The target is the bacterial large ribosomal subunit protein uL24.

Target sequence: MSRMELGPSSAGLRKGDEVRVISGRDKGKTGRVLSIDPRTRRITVEHANIIKRHTRANPAKNIKGGVVERESPMAISNVMLVCPACAKHTRTGRKQMPDGTKVRVCRRCGTTLEK

Starting minibinder sequence: SRRAEYEDRFIDRYKRIVLYIDENGRLPEGAVERLYRFLDRIYSEGYFSEELYRMRRRDLEETVRDARENQ

The two are predicted to dock like this:
């Protein structure tokens, strides 16, 4: 009940949204949201916060070892939504459609952010 | 923690500056000055590490410079 009054737990972001990193070492990069963990307030953004992971060789499991690069989670507060219609930093709003469903909208231009 | 609260307050104010620049095409000079003073104060009081302070100050300086160069 109380969550309906507090807004979205993911700061209004969803997988697939385009975001820009606005703080930290990856500032200025843009990419799509790969995953969000609202419990820890972390977000993974395509092409941002890349780390190298060393995988040990394990011949018994036919694992050769090597270096793998993967996006690492970052604080969700370090990114801002980029609206696909107006291409500017924006915040999300909510709008109730006539059929009773709620959809996200860009607070700057009003475009629907679903799909 | 007190550090986490100050980090949240900094980032909220910083985002408001970014939104203002996007909307108005110019710096909110008063808000920028106040944010610099806030950052320096919370660092001087020991809430931010030197590394965190330098990163946040650089973020703000870069945003301010970019906004001025694009006017």
């Amino acid at each position: 009940m109380s969550r309906m009054e507090l807004g979205p737990s993911s700061a209004g972001l969803r997988k697939g949204d385009e975001v820009r990193v606005i703080s930290g070492r990856d500032k200025g990069k843009t990419g799509r949201v790969l995953s969000i963990d609202p419990r820890t307030r972390r977000i993974t953004v395509e092409h941002a916060n890349i780390i190298k992971r060393h995988t040990r060789a394990n011949p018994a499991k036919n694992i050769k070892g090597g270096v793998v690069e993967r996006e690492s989670p970052m604080a969700i507060s370090n990114v801002m939504l980029v609206c696909p219609a107006c291409a500017k930093h924006t915040r999300t709003g909510r709008k109730q459609m006539p059929d009773g469903t709620k959809v996200r909208v860009c607070r700057r231009c009003g475009t629907t952010l679903e799909k | 923690s007190r550090r986490a609260e100050y980090e949240d307050r900094f980032i909220d104010r910083y985002k408001r500056i970014v939104l203002y620049i996007d909307e108005n095409g110019r710096l909110p000079e008063g808000a920028v000055e106040r944010l610099y003073r806030f950052l320096d104060r919370i660092y001087s009081e020991g809430y931010f590490s030197e590394e965190l302070y330098r990163m946040r100050r650089r973020d703000l300086e870069e945003t301010v410079r970019d906004a001025r160069e694009n006017q």

Every structure here is modelled rather than measured, so every effect on binding is a prediction.

Would changing the binder's Glu23 to Asp leave it binding any differently from the starting design? Yes, it is predicted to bind more strongly. Both side chains reach from helix 1 to form a salt bridge with the target's Arg108. The shorter Asp may hold that bridge with less flexibility to give up, though the contacts alone do not explain the gain. This design becomes the baseline, the best so far, on which further changes are made.

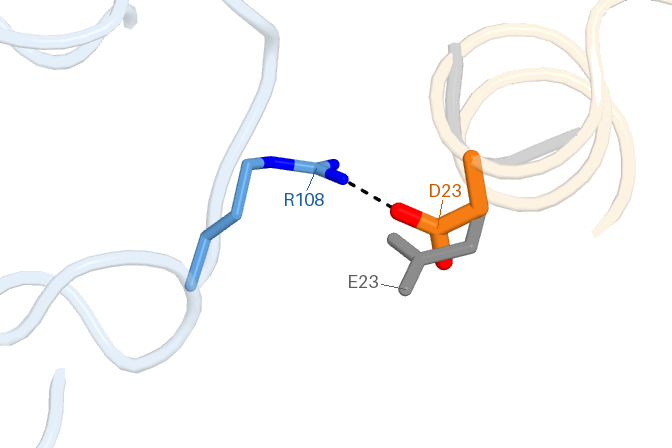
Glu23 to Asp, with the old side chain in gray, the new one in orange and the target's Arg108 in blue. The close-ups each come from a single predicted structure, whose polar contacts are dashed; a bond that most other predictions lack is treated as absent in the text.

What happens to predicted affinity on changing the binder's Asp22 to Glu? It falls. In helix 1, Asp22 rests against the target's Lys88 and His89 and hydrogen bonds to both. Glu keeps the His89 bonds and adds a salt bridge to target Arg108, while binder Asp8 gains one to target Arg41, but the backbone hydrogen bond to Lys88 disappears. A close fit seems to matter more here than extra charge pairs. Asp22 stays.

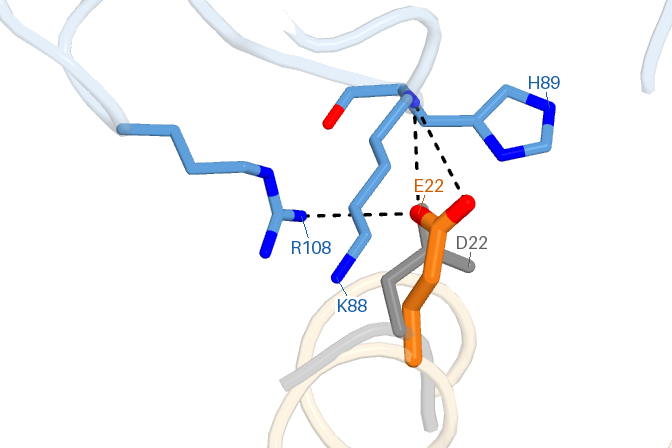
Asp22 to Glu, beside the target's Lys88, His89 and Arg108.

Good or bad for binding: the binder's Ile11 to Met? Good, the prediction says. Ile11, in helix 1, sits against the target's Ser77, whereas Met only grazes Ile22, Ser23, Ser77 and Asn78. Elsewhere, binder Asp59 settles against target Lys27, while binder Tyr14 loses its hydrogen bond to that lysine and binder Asp12 its salt bridge to target Arg91. This mixed exchange offers no clear reason for the improvement. Met11 joins the baseline.

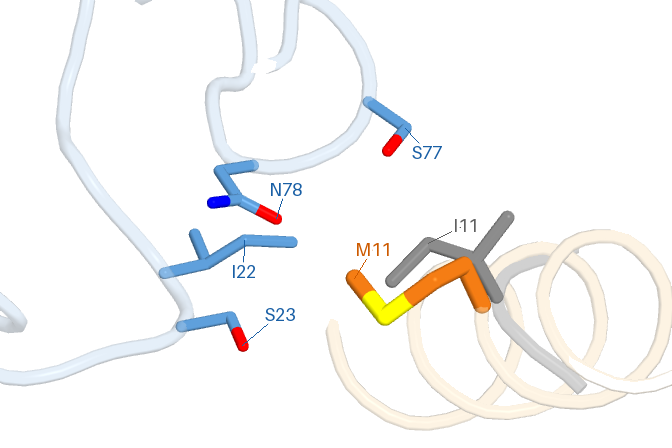
Ile11 to Met, with the target's Ile22, Ser23, Ser77 and Asn78.

Does changing the binder's Val18 to Ile undermine what the baseline already does well? No, it is predicted to build on it. Val18, in helix 1, lies against the target's Met80 and His89. Ile keeps both contacts and also reaches target Ile22, so its extra carbon probably covers this largely nonpolar patch more fully. Ile18 is carried forward.

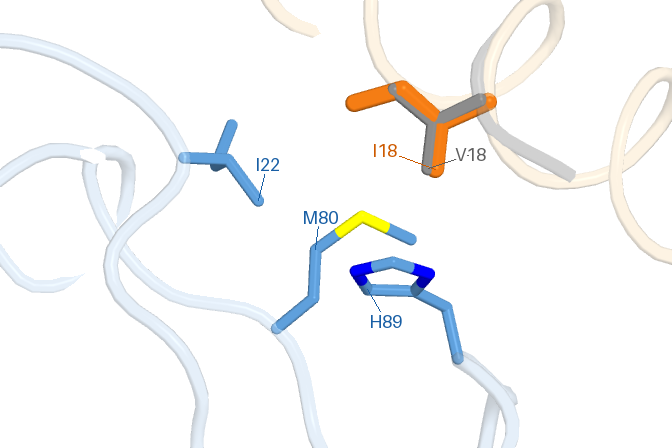
Val18 to Ile, with the target's Ile22, Met80 and His89.

For binding, is changing the binder's Glu62 to Gln an upgrade or a downgrade? Neither; the prediction is a sideways move. Glu62, in helix 3, forms a salt bridge with the target's Lys27, which the neutral Gln merely brushes. The charge pair therefore seems dispensable when a polar side chain of similar size takes over. The baseline keeps Glu62.

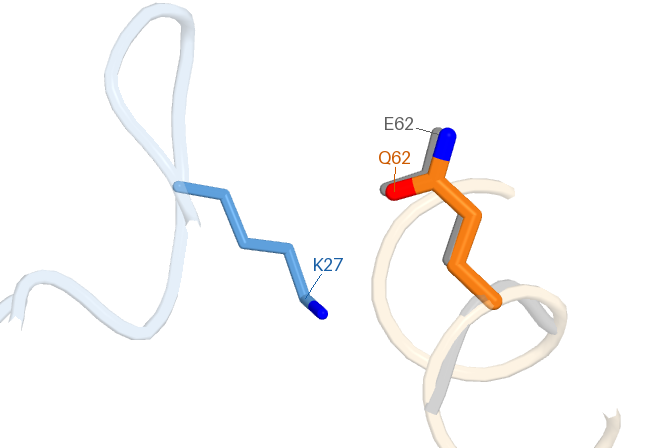
Glu62 to Gln, next to the target's Lys27.

Would changing the binder's Asp12 to Phe make it bind any differently from the baseline? No, predicted binding is essentially the same. Neither residue makes a lasting contact with the target from this helix 1 position, so the aromatic ring presumably finds nothing to bury itself against. Asp12 remains.

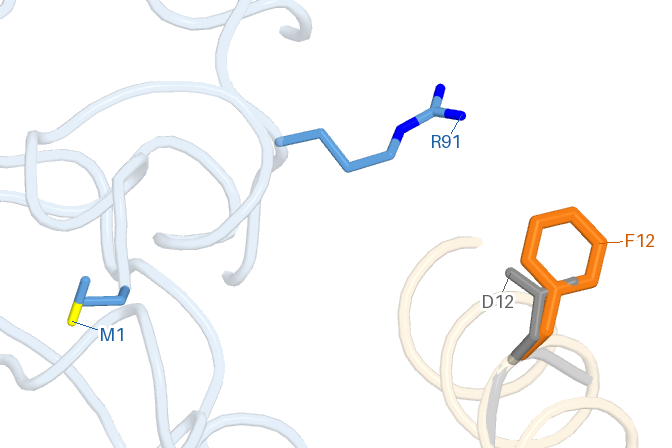
Asp12 to Phe, shown with the target's Met1 and Arg91.

How does predicted affinity respond to changing the binder's Arg56 to Glu? It falls sharply. Arg56, in helix 3, hydrogen bonds to the target's Ser23. The Glu design cannot be placed reliably on the target, so its contacts are unknown. A shorter side chain of opposite charge, unable to donate a hydrogen bond, plausibly fails to maintain that link. Arg56 is kept.

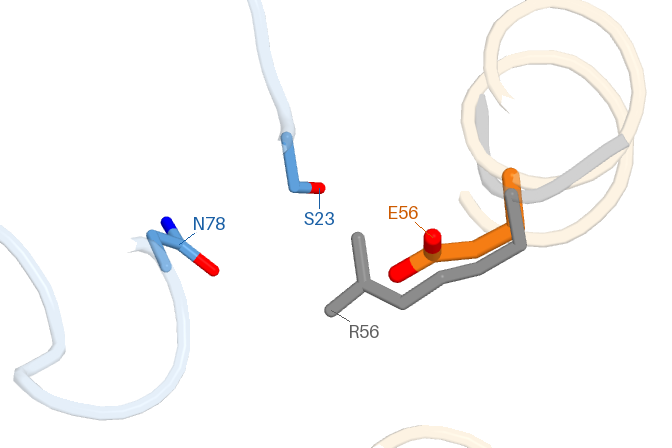
Arg56 to Glu, laid onto the earlier design's pose, with the target's Ser23 and Asn78.

Is the binder's Tyr14 to Leu good or bad for binding? Bad, as modelled. From helix 1, Tyr14 leans on the target's Ile22 and hydrogen bonds to its backbone, while Leu holds no steady contact. Binder Met11 now nestles against Ile22, but binder Met55 loses touch with target Gly24. Leu probably lacks both the reach of the ring and the bonding ability of its hydroxyl. Tyr14 stays.

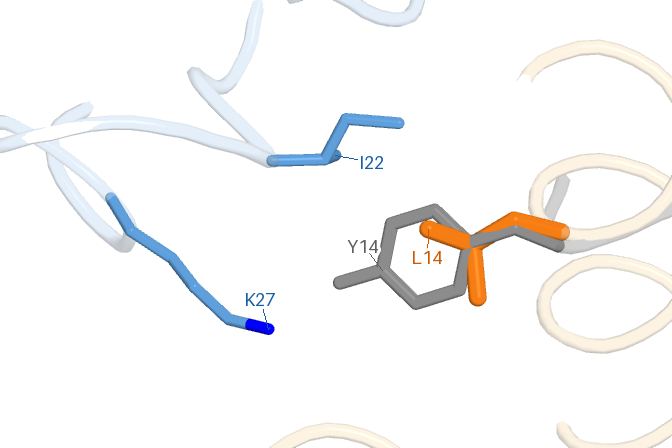
Tyr14 to Leu, with the target's Ile22 and Lys27.

Does changing the binder's Asp23 to Trp undermine the baseline's hold on the target? Yes, the predicted hold weakens. Trp lies against the target's Arg108, replacing the salt bridge Asp made there. Binder Asp22, which also pairs with Arg108 in the current baseline, loses its bridge too, and binder Met55 leaves target Gly24, although binder Tyr14 regains its bond to target Lys27. The arginine appears better served by carboxylates than by an aromatic ring. Asp23 is retained.

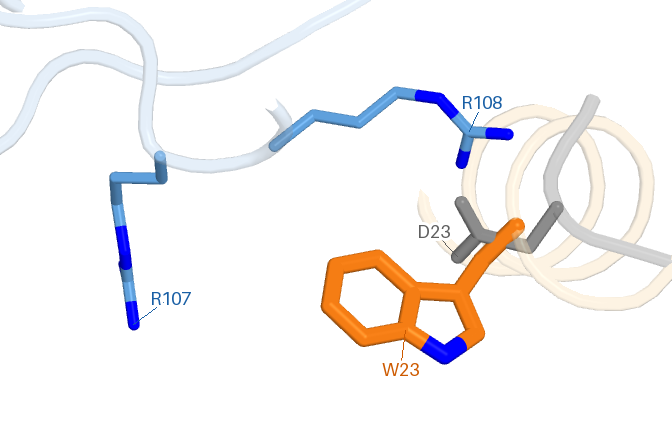
Asp23 to Trp, near the target's Arg107 and Arg108.

Is the design that changes binder Met11 to His an upgrade or a downgrade? Neither, in predicted binding. Met makes only glancing contacts, whereas His hydrogen bonds to the target's Ser23 and rests on Ser77. The new bond may do no more than repay the cost of drawing a polar ring out of water. The baseline keeps Met11.

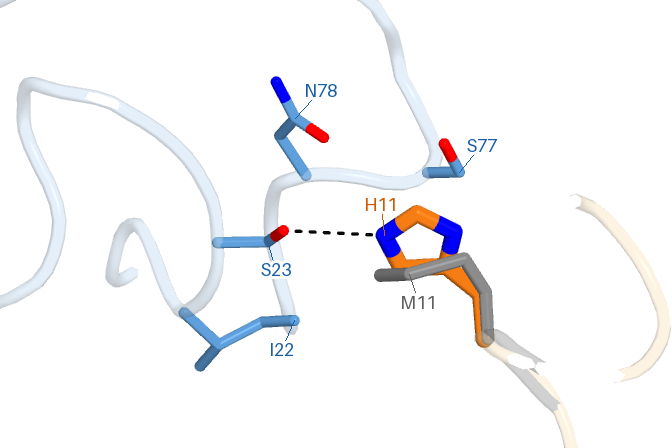
Met11 to His, with the target's Ile22, Ser23, Ser77 and Asn78.

Would the binder hold the target any differently after changing its Asp12 to Tyr? No, it is expected to bind much as before. Tyr offers a hydroxyl that Phe lacks, yet like Asp and Phe it finds no stable partner on the target. Position 12 seems to lie outside the working interface of this baseline, and Asp stays.

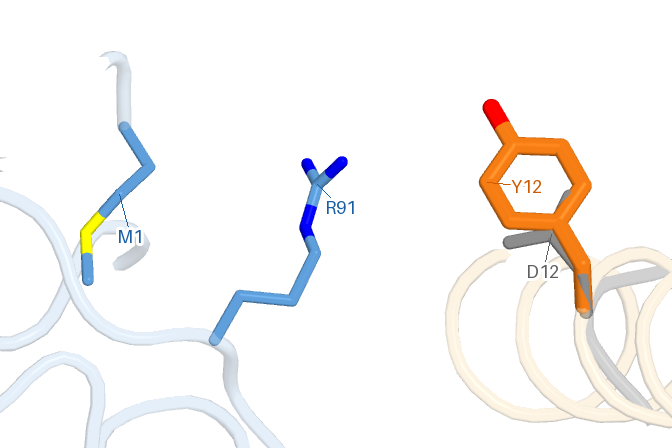
Asp12 to Tyr, shown with the target's Met1 and Arg91.

Where does predicted affinity go on changing the binder's Arg16 to Glu? It holds steady. Arg16, in helix 1, just skims the target's Arg91, and Glu turns that meeting of like charges into a salt bridge. One possible reading is that water competes well for these charges, leaving little net gain from pairing them. The change is not adopted.

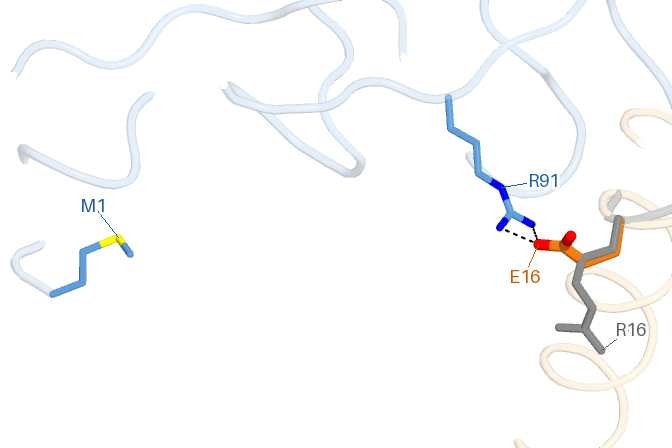
Arg16 to Glu, with the target's Met1 and Arg91.

Good or bad for binding: the binder's Asp22 to Trp? Very bad, by prediction. Asp22 fits against the target's Lys88 and His89, hydrogen bonds to both and pairs with Arg108. With Trp, no trustworthy arrangement of the complex emerges. Since even Glu is a setback here, the likely problem is a snug polar site that cannot take a bulky ring. Asp22 remains.

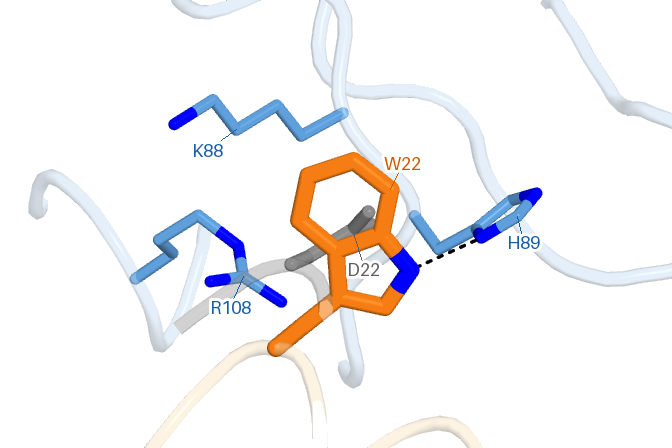
Asp22 to Trp, beside the target's Lys88, His89 and Arg108.

Does changing the binder's Leu19 to Asp undermine what the baseline does well? Yes, it severely undermines predicted binding. Leu19, in helix 1, is tucked among the target's Met80, His89, Thr90 and Arg91. Asp trades that packing for salt bridges to Arg91 and Arg108, plus packing and a backbone hydrogen bond with the latter. Binder Tyr14 regains its bond to target Lys27, but binder Asp22 loses its packing against target Lys88 and its bond to the His89 backbone. Charge pairs apparently cannot replace the nonpolar fit. Leu19 stays.

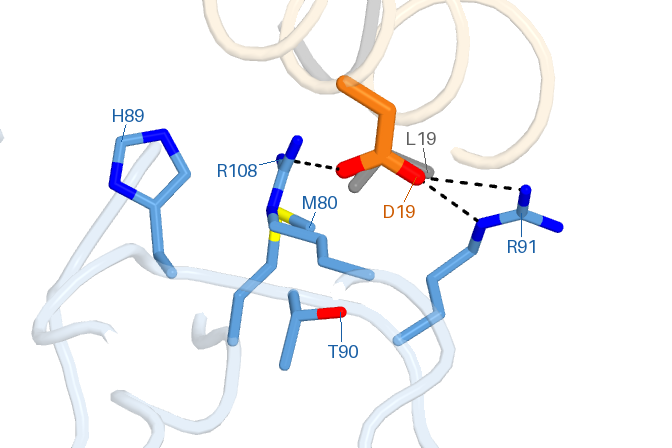
Leu19 to Asp, with the target's Met80, His89, Thr90, Arg91 and Arg108.

Upgrade or downgrade: the binder's Glu62 to Ile? A downgrade in predicted binding. Ile presses against the target's Lys27 but cannot form Glu's salt bridge, and over in helix 1, binder Asp22 loses its packing and backbone hydrogen bond with target Lys88. Given that Gln is tolerated, the cost may come from lost polarity or a branched shape more than from lost charge. Glu62 is kept.

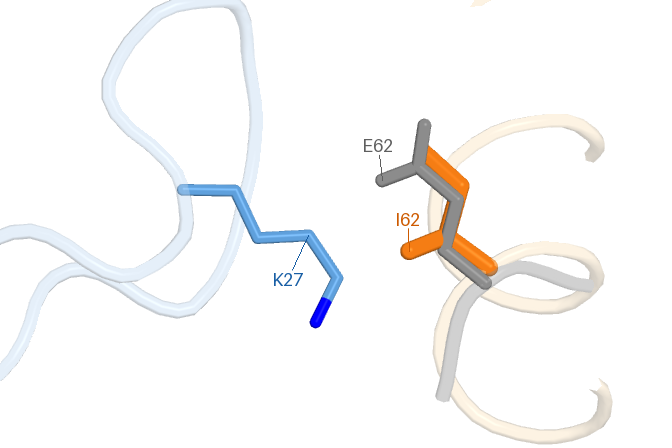
Glu62 to Ile, next to the target's Lys27.

Would changing the binder's Leu19 to Glu leave it binding any differently from the baseline? Yes, it is predicted to bind far more weakly. Glu still lies against the target's Met80 and Arg91, adding a salt bridge to Arg91 and a hydrogen bond to its backbone, and binder Tyr14 again bonds to target Lys27. Leu's packing against His89 and Thr90 is gone, however. As with Asp, a carboxylate seems poorly suited to a spot that a nonpolar side chain fills well. Leu19 is retained.

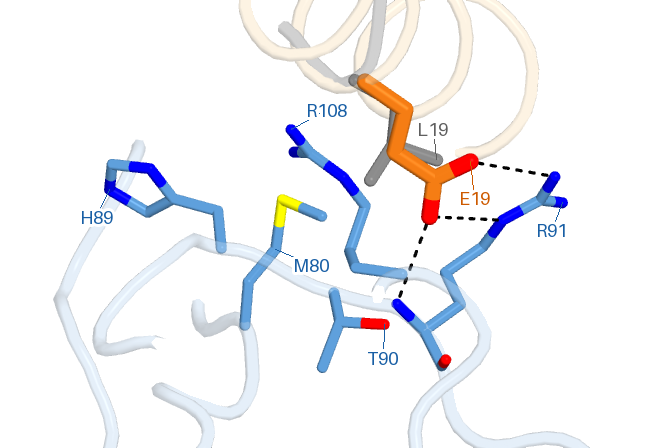
Leu19 to Glu, with the target's Met80, His89, Thr90, Arg91 and Arg108.

The best design overall combines Glu23 to Asp, Ile11 to Met and Val18 to Ile. It is predicted to bind far better than the starting design, and its interface is modelled with confidence.

Final sequence: SRRAEYEDRFMDRYKRIILYIDDNGRLPEGAVERLYRFLDRIYSEGYFSEELYRMRRRDLEETVRDARENQ

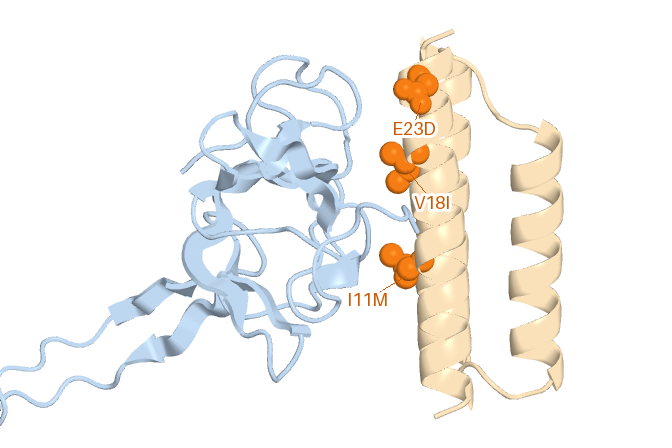
The whole final complex, with the target in pale blue, the binder in pale orange and the side chains that differ from the start as orange spheres.

So what does this target want from a binder? In helix 1, the predictions favor a nonpolar center, with Ile18 and Leu19 covering the target's Met80 and His89. On one side, binder Tyr14 engages target Ile22, and binder Lys15 lies along Ile22 and Met80 while bonding to the Ser77 backbone. On the other, short acidic side chains are preferred: Asp22 at the target's Lys88, His89 and Arg108, and Asp23 at Arg108. At binder position 11, Met fares better than Ile, and His about as well as Met.

In helix 3, the predictions favor Arg56 at the target's Ser23 and a polar residue, Glu or Gln, at position 62 beside target Lys27. Binder Met55, Asp59 and Thr63 also meet this target loop, though like Lys15 they are untested.

The predictions argue against acids at binder positions 19 and 56, larger side chains at 22 and 23, and aliphatic replacements at 14 and 62. They offer no reward for an aromatic ring at 12 or a charge reversal at 16, and they disfavor new salt bridges that come at the cost of an existing close fit.